The target is a thiol-disulfide isomerase and thioredoxin protein from Aeropyrum camini, and the binder is a nanobody. All structures and binding outcomes here are computed predictions, with no laboratory measurement behind them.

Target sequence: MDGRMTKIVTAKDVKDVLRELDSSKKVVIDFWSPYCKPCEIIDKILLQLIESGECKDMTIIKVNAVETPEAILTFSVLGLPTLILYEDGKEKARFYGAKDVEEIKEMLKC

Starting nanobody: QVQLVESGGGLVQAEGSLRLSCLVSGDIFSNYILGWYRQAPGKQREFVARIEDDGNTDYADSVRGRFTISKDNSKKTLYLQMGSLQPEDTAVYYCRLVRPGSYWGQGTQVTVSS

Co-folded model of the target and the binder:
């Protein structure tokens, strides 16, 4: 089976995010919380893009802001939802707020 | 602003040892990973070893048992102790810091002769 695929992981602490940044070429950090209604829209769009195969060869790491507040500080996240794209360990883009599918595809370079 | 400066590379005979150093200048406090990568001519840069701020380490299989990563927080220096060196270890070795962003040093050449 061809091993090219996008994976979704859930961070338990900020180190999980840093390890992923160290080990993966393309990482999308998805900062969310259960109290964030627009976060639900972003999450659905991300799943749609993964399932359709439009977004490949990346790791999406989900960070629950309520359970992992240290990550919010470490990444200087000012609000939710926030998506941050890293390539080769460098921040390339950062989105705050609700976005549609085409805006997310463009940000993620899908 | 963080800077990483590697030193300690050079020419060494097979089965020899070498210690690389990486001086980290700038402010780092917690929630970071330091590591060593290497790039041989014509190949992609590959992972060698990493150490987290709490001391947790990991190694590429090709170097496990031969190389030891360590750090000295008071000297702001990352080390790679390389033992049982073989010609295939010949590469430019790079220091890396991950703390949200990623920072790279300029590299130091290690050449292992047979």
């Amino acid at each position: 089976m061809d091993g090219r695929m996008t994976k979704i992981v859930t961070a338990k602490d900020v180190k999980d995010v840093l390890r992923e940044l160290d080990s993966s070429k393309k990482v999308v950090i998805d900062f969310w919380s259960p109290y964030c209604k627009p976060c639900e829209i972003i999450d659905k769009i991300l799943l749609q893009l993964i399932e359709s195969g439009e977004c490949k060869d990346m790791t999406i790491i989900k960070v629950n802001a309520v359970e992992t507040p240290e990550a919010i500080l470490t990444f200087s996240v000012l609000g939710l939802p926030t998506l941050i794209l890293y390539e080769d360990g460098k921040e390339k883009a950062r989105f705050y707020g609700a976005k549609d599918v085409e805006e997310i595809k463009e940000m993620l370079k899908c | 602003q963080v800077q990483l400066v590697e030193s300690g590379g050079g020419l060494v005979q097979a089965e020899g040892s070498l210690r690389l150093s990486c001086l980290v200048s700038g402010d780092i406090f917690s929630n970071y990973i330091l590591g060593w990568y290497r790039q041989a001519p014509g190949k992609q840069r590959e992972f060698v070893a990493r150490i987290e701020d709490d001391g947790n380490t990991d190694y590429a299989d090709s170097v496990r048992g031969r190389f030891t990563i360590s750090k000295d927080n008071s000297k702001k220096t990352l080390y790679l102790q390389m033992g049982s060196l073989q010609p295939e270890d010949t590469a430019v070795y790079y220091c890396r810091l991950v703390r949200p962003g990623s920072y790279w040093g300029q590299g130091t050449q290690v050449t292992v002769s047979s």

Residues are numbered sequentially along each chain, rather than by an antibody scheme. The nanobody sits against a mostly helical face of the target. In CDR1, N31 touches target V14 and hydrogen-bonds to target E70, while I33 rests on target L18, R19 and D22. In CDR2, E52 forms a salt bridge with target R19, and D53 and D54 pair with target K15.

Target D22 is ringed by the binder's Y37, R50, R96 and V98. In CDR3, P100 lies against target T74 and F75, and S102 makes a backbone hydrogen bond with target G89.

Every mutation is in the binder. Each mutant is built on and compared with the template, meaning the best design so far.

## Mutant 1: CDR3

How does P100→T change predicted affinity for the target? It probably leaves it unchanged. Threonine lies against target T74 and F75 as proline does, and its backbone hydrogen-bonds to target Y86. Binder R96 also reaches the backbone of target D88. These additions bring no clear benefit, so the template keeps proline.

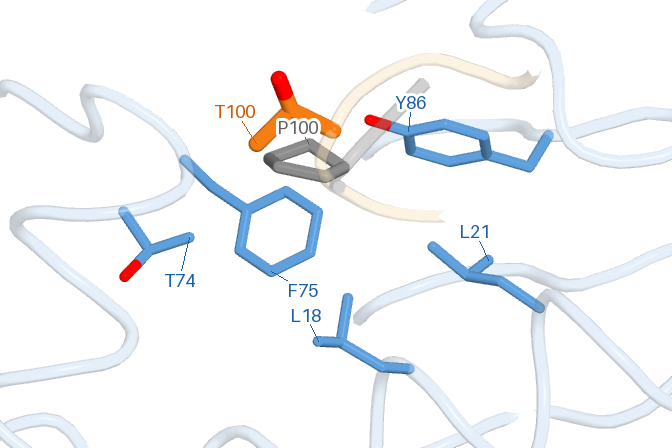
P100→T near target T74, F75 and Y86, with the old side chain gray, the new one orange and target residues blue. Each close-up shows one of several predicted models, with close polar atoms joined by dashes; a bond that most other predictions lack is treated as absent in the text.

## Mutant 2: CDR3

Is R96→D predicted to give a stronger binder? No, a much weaker one. Arginine forms a salt bridge with target D22 and hydrogen-bonds to its backbone. The mutant has no reliable pose, plausibly because aspartate replaces that attraction with repulsion between two acids.

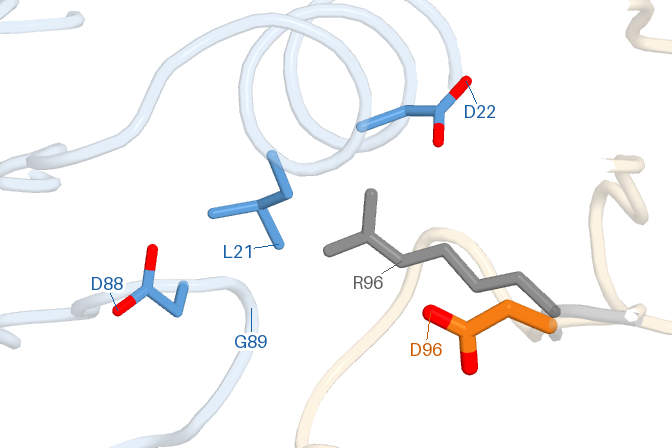
R96→D overlaid on the template's pose, near target D22, D88 and G89.

## Mutant 3: CDR1

Does Y32→E/I33→V weaken modelled binding? Yes, greatly. Y32 only grazes target K15 and L18, whereas I33 nestles against target L18, R19 and D22. The mutant's placement is uncertain. Valine may cover that patch less well, but the new acid could also be responsible.

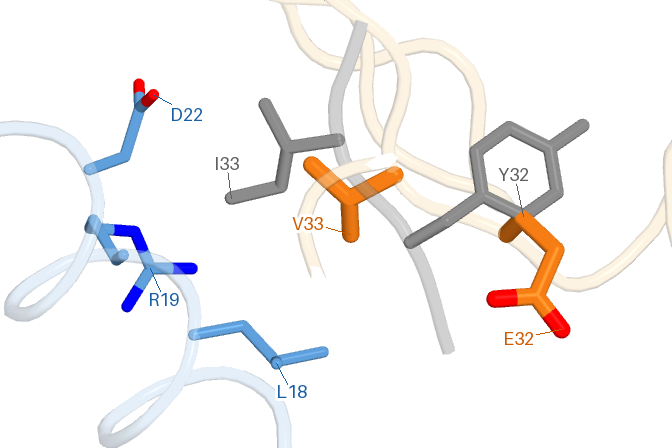
Y32→E/I33→V with target L18, R19 and D22.

## Mutant 4: CDR3

What is the predicted consequence of G101→R for target engagement? Probably much weaker engagement. Glycine makes only light contact with target Y86 and G89, and with arginine no dependable pose emerges. The loop may need glycine's flexibility, or lack room for a long side chain.

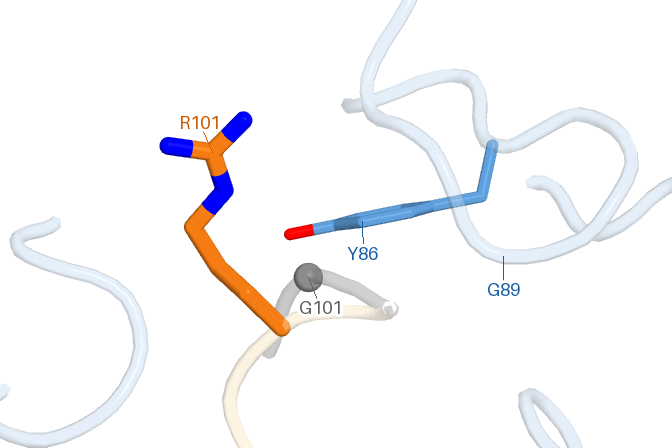
G101→R overlaid on the template's pose, near target Y86 and G89.

## Mutant 5: CDR1

Is the N31→L mutant expected to keep, gain or lose binding? It is likely to lose binding. Asparagine touches target V14 and hydrogen-bonds to target E70. Leucine is similar in size but cannot make that side-chain bond, which may be why the mutant finds no settled position.

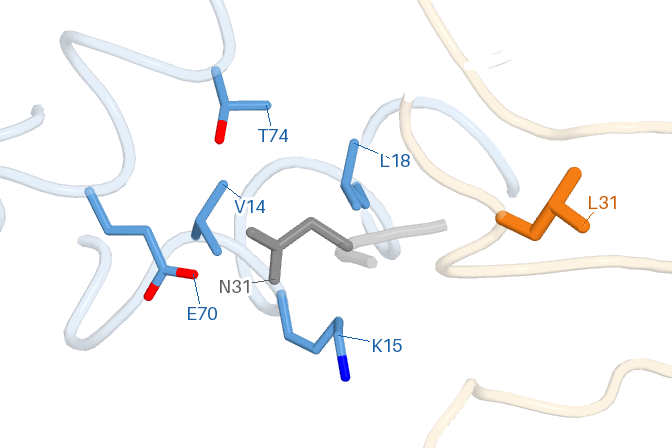
N31→L overlaid on the template's pose, near target V14, E70 and T74.

## Mutant 6: CDR1 and CDR3

How does I33→Y/P100→T change computed affinity? It probably lowers it sharply. The original residues sit on the target's L18 and F75 patches respectively, and the mutant cannot be placed with confidence. Since P100→T alone is neutral, suspicion falls on tyrosine, which may be too bulky for the space beside target L18, R19 and D22.

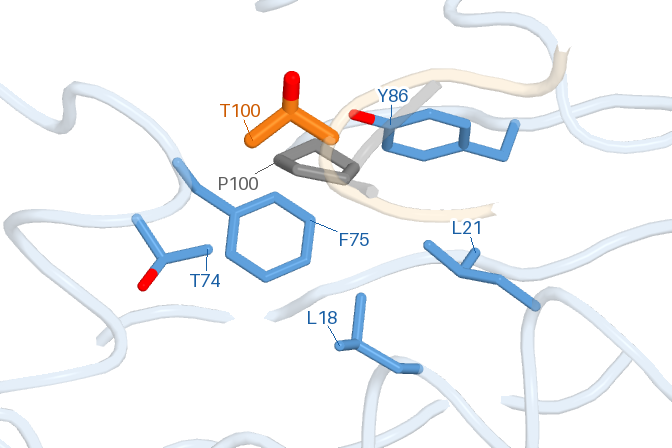
P100→T overlaid on the template's pose, near target T74, F75 and Y86.

## Mutant 7: CDR1 and CDR2

Is Y32→R/R50→I predicted to bind more strongly? No, far more weakly, and its pose is unresolved. Isoleucine cannot reproduce R50's salt bridge with target D22, while arginine at 32 puts a positive charge where tyrosine brushes target K15. Either change could contribute.

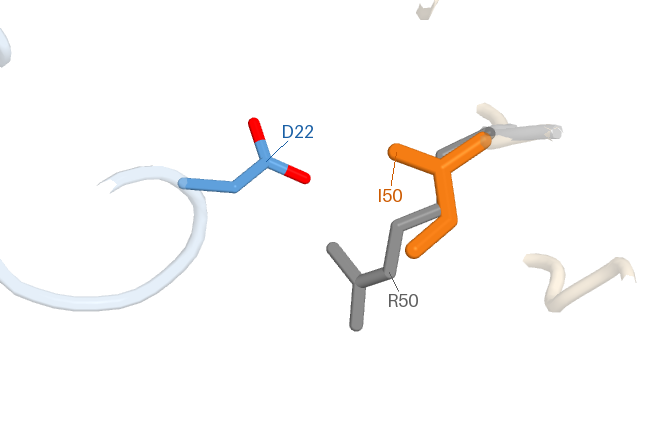
R50→I overlaid on the template's pose, near target D22.

## Mutant 8: CDR3

Does R99→T make the predicted binding weaker? No, stronger. Arginine just brushes target L18, and threonine lightly touches both L18 and L21. A small, uncharged side chain may suit these leucines better, though such faint contacts do not really explain the gain. This mutant becomes the template.

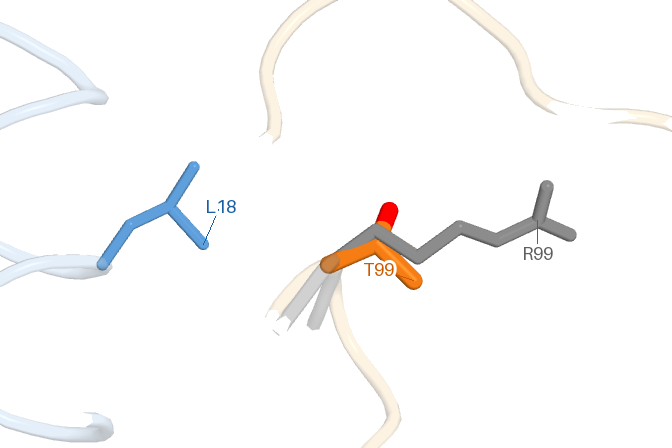
R99→T beside target L18.

## Mutant 9: CDR1

What does N31→G do to modelled engagement? It probably weakens it greatly. In this template, asparagine rests on target V14 and E70 and hydrogen-bonds to target E70 and T74. Glycine merely skims target V14 and L18. Losing both the polar bonds and the packing is a likely cause.

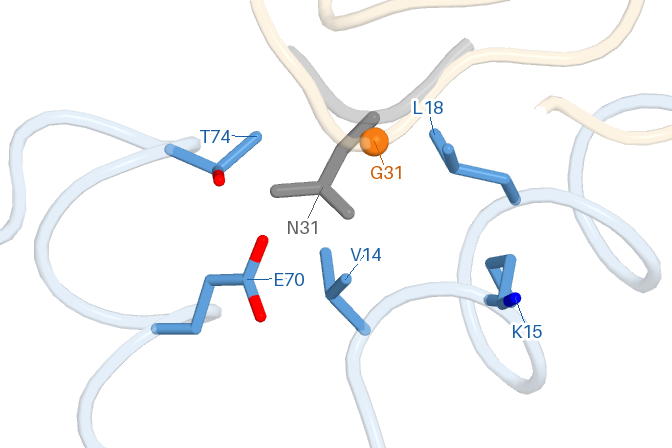
N31→G with target V14, L18, E70 and T74.

## Mutant 10: CDR1 and CDR3

Should Y32→F/V98→L be expected to keep, gain or lose binding? It is likely to lose a great deal. Y32 is marginal to target K15 and L18, and V98 leans on target D22. Both substitutions are conservative, yet no trustworthy pose results. The contacts offer no clear explanation.

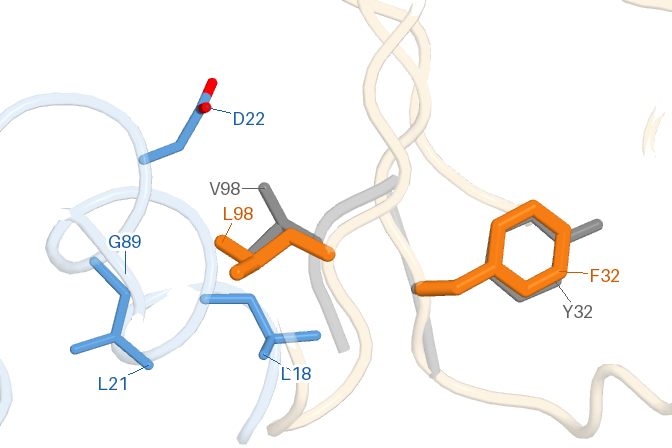
Y32→F/V98→L with target L18, L21, D22 and G89.

## Mutant 11: CDR1 and CDR2

How does N31→K/D53→Q alter predicted affinity? It probably reduces it substantially, leaving the pose uncertain. The pair replaces the asparagine bonded to target E70 and T74 and neutralizes an acid paired with target K15. Extra positive charge near that lysine may hurt, but the two effects cannot be separated.

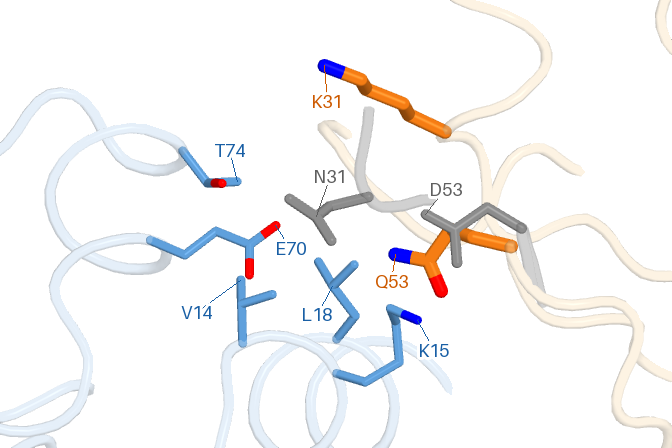
N31→K/D53→Q overlaid on the template's pose, near target K15, E70 and T74.

## Mutant 12: CDR2

Is E52→D/D54→F a stronger binder in the prediction? No, a weaker one. The salt bridges from E52 to target R19 and from D54 to target K15 both give way to glancing contacts. Aspartate may be too short, and phenylalanine has no charge. A new hydrogen bond from binder R50 to target S23 apparently does not compensate.

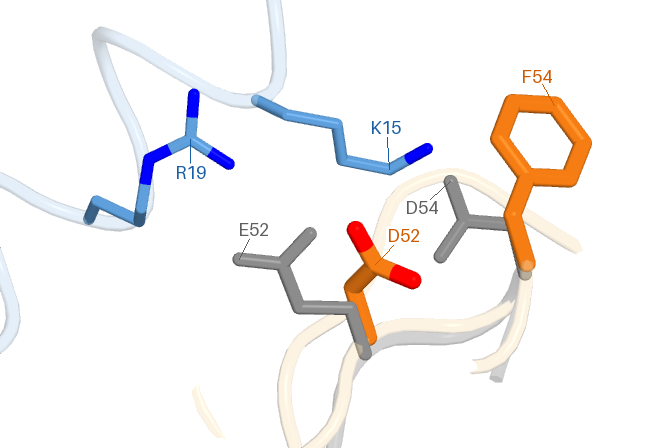
E52→D/D54→F with target K15 and R19.

## Mutant 13: CDR2 and CDR3

Does D54→L/V98→N weaken computed binding? Yes, markedly. Leucine cannot keep D54's salt bridge to target K15, and asparagine makes the side chain against target D22 polar. With no reliable pose for the mutant, neither change can be singled out.

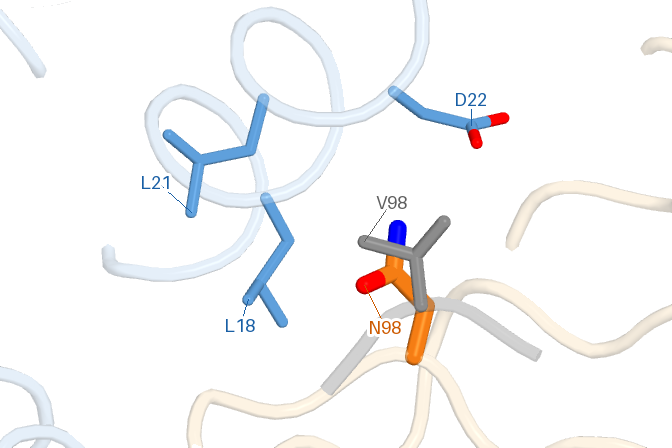
V98→N with target L18, L21 and D22.

## Mutant 14: CDR1 and CDR2

What is predicted for target engagement with N31→S/R50→E? Probably a steep drop, with no well-defined pose. Serine may not span asparagine's hydrogen bonds to target E70 and T74. Glutamate, meanwhile, could repel target D22, with which R50 forms a salt bridge.

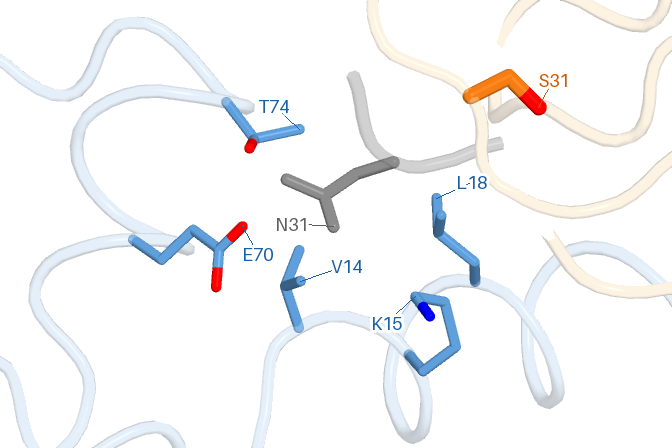
N31→S overlaid on the template's pose, near target V14, E70 and T74.

## Mutant 15: CDR2

Is D54→E/N56→L expected to keep, gain or lose binding? It is likely to keep it. Glutamate preserves the salt bridge with target K15, suggesting that either acid can serve. Leucine, like asparagine, hardly meets target R19. The template is unchanged.

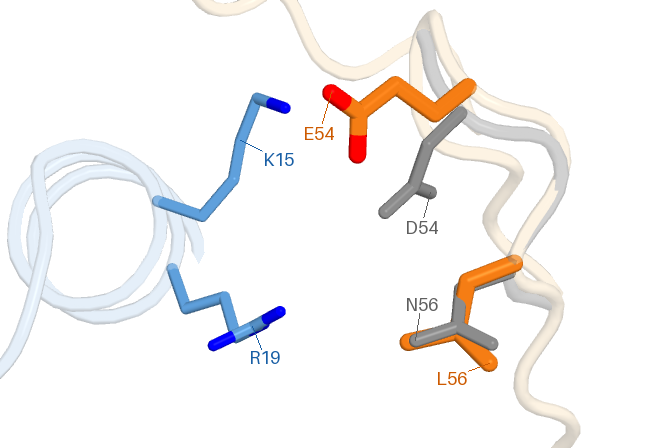
D54→E/N56→L with target K15 and R19.

## Mutant 16: CDR2 and CDR3

How does E52→I/V98→R change modelled affinity? It probably raises it greatly. Position 52 trades its salt bridge with target R19 for packing against target K15 and R19, plus a backbone hydrogen bond to K15. Valine at 98 only rests on target D22, whereas arginine forms a salt bridge with it, lies along target L18 and L21, and hydrogen-bonds to the backbone of target G89.

The neighbors adjust too. The binder's Y32 backbone bonds to target K15, I33 contacts that lysine, and R50 gives up its salt bridge with target D22 and leans on target R19. Binder Y37 and R96 lose their bonds to the D22 backbone.

Both new residues plausibly benefit from the greasy parts of the target's side chains, although neither can take sole credit. The pair joins R99→T in the template.

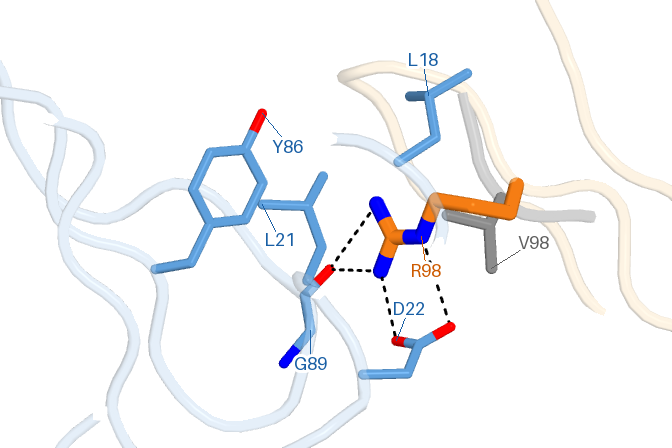
V98→R with target L18, L21, D22 and G89.

## Mutant 17: CDR2

Is I52→V predicted to be a stronger binder? No, a weaker one. Valine still touches target K15, but loses the backbone bond to it and the packing on target R19. Binder Y32 and I33 also lose their hold on K15, though N31 gains a hydrogen bond there. Isoleucine's extra carbon seems to help it span both target side chains.

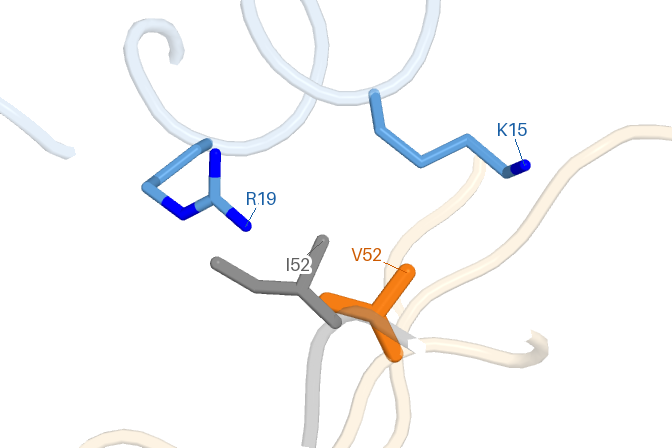
I52→V with target K15 and R19.

## Mutant 18: CDR1

Does S30→H/Y32→Q weaken predicted binding? Yes, by a wide margin. Serine grazes target T74, while histidine makes no lasting contact. Position 32 loses its backbone bond to target K15. The binder also loses N31's bond to target T74, I33's contact with target K15 and R50's with target R19, suggesting a shift beyond the mutated residues.

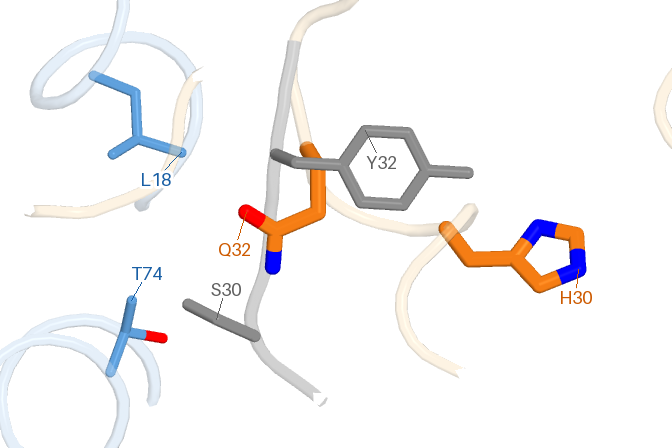
S30→H/Y32→Q with target L18 and T74.

## Mutant 19: CDR1 and CDR3

What is the computed consequence of Y32→G/R96→K for engagement? Probably no change. Lysine keeps the salt bridge with target D22. Glycine loses the backbone bond to target K15, binder N31 loses its contacts with target V14, E70 and T74, and binder K71 comes near the like-charged target K15. A new salt bridge from binder D58 to target R19 and R98's packing on target D22 may offset these costs. The template stays.

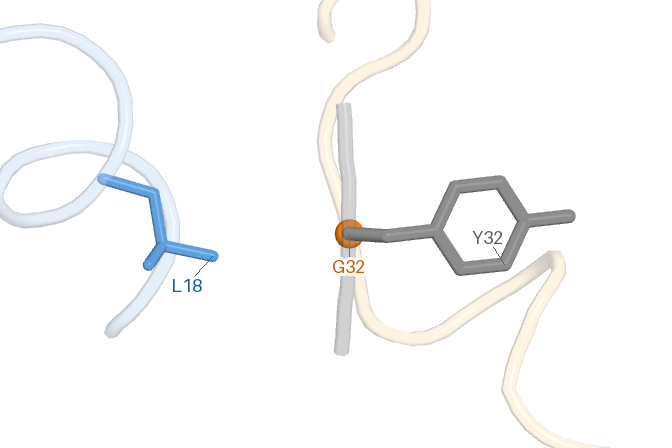
Y32→G beside target L18.

## What the predictions favor

The best design is mutant 16, carrying E52→I/V98→R/R99→T. It is predicted to bind far better than the start, with a confidently modelled interface.

Final nanobody: QVQLVESGGGLVQAEGSLRLSCLVSGDIFSNYILGWYRQAPGKQREFVARIIDDGNTDYADSVRGRFTISKDNSKKTLYLQMGSLQPEDTAVYYCRLRTPGSYWGQGTQVTVSS

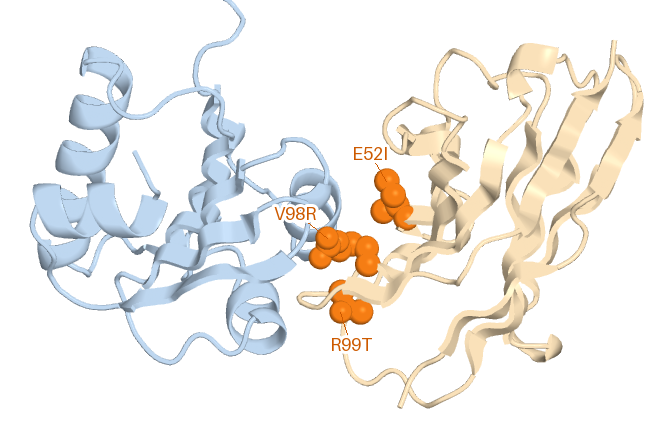
The final complex, with the target pale blue, the binder pale orange and side chains that differ from the start as orange spheres.

The predictions favor positive charge around target D22. Binder position 96 takes arginine, or lysine in the one combination tried. Arginine at 98 pairs with the same acid while covering target L18 and L21. Beside it, threonine at 99 is preferred to arginine.

Target K15 and R19 offer packing surfaces as well as charges, and isoleucines at binder positions 33 and 52 use them. Asparagine is favored at 31, facing target V14, E70 and T74, although mutant 19 suggests its contacts can be traded for others. Proline at 100 covers target T74 and F75, and threonine does about as well in the starting design.

The clearest things to avoid are an acid at 96, arginine in place of G101, leucine or glycine at 31, and shortening I52 to valine. Tyrosine at 33, replacing R50 and removing the acids at 53 or 54 also accompany weaker predicted binding, but only in paired mutations, so those cautions are less certain.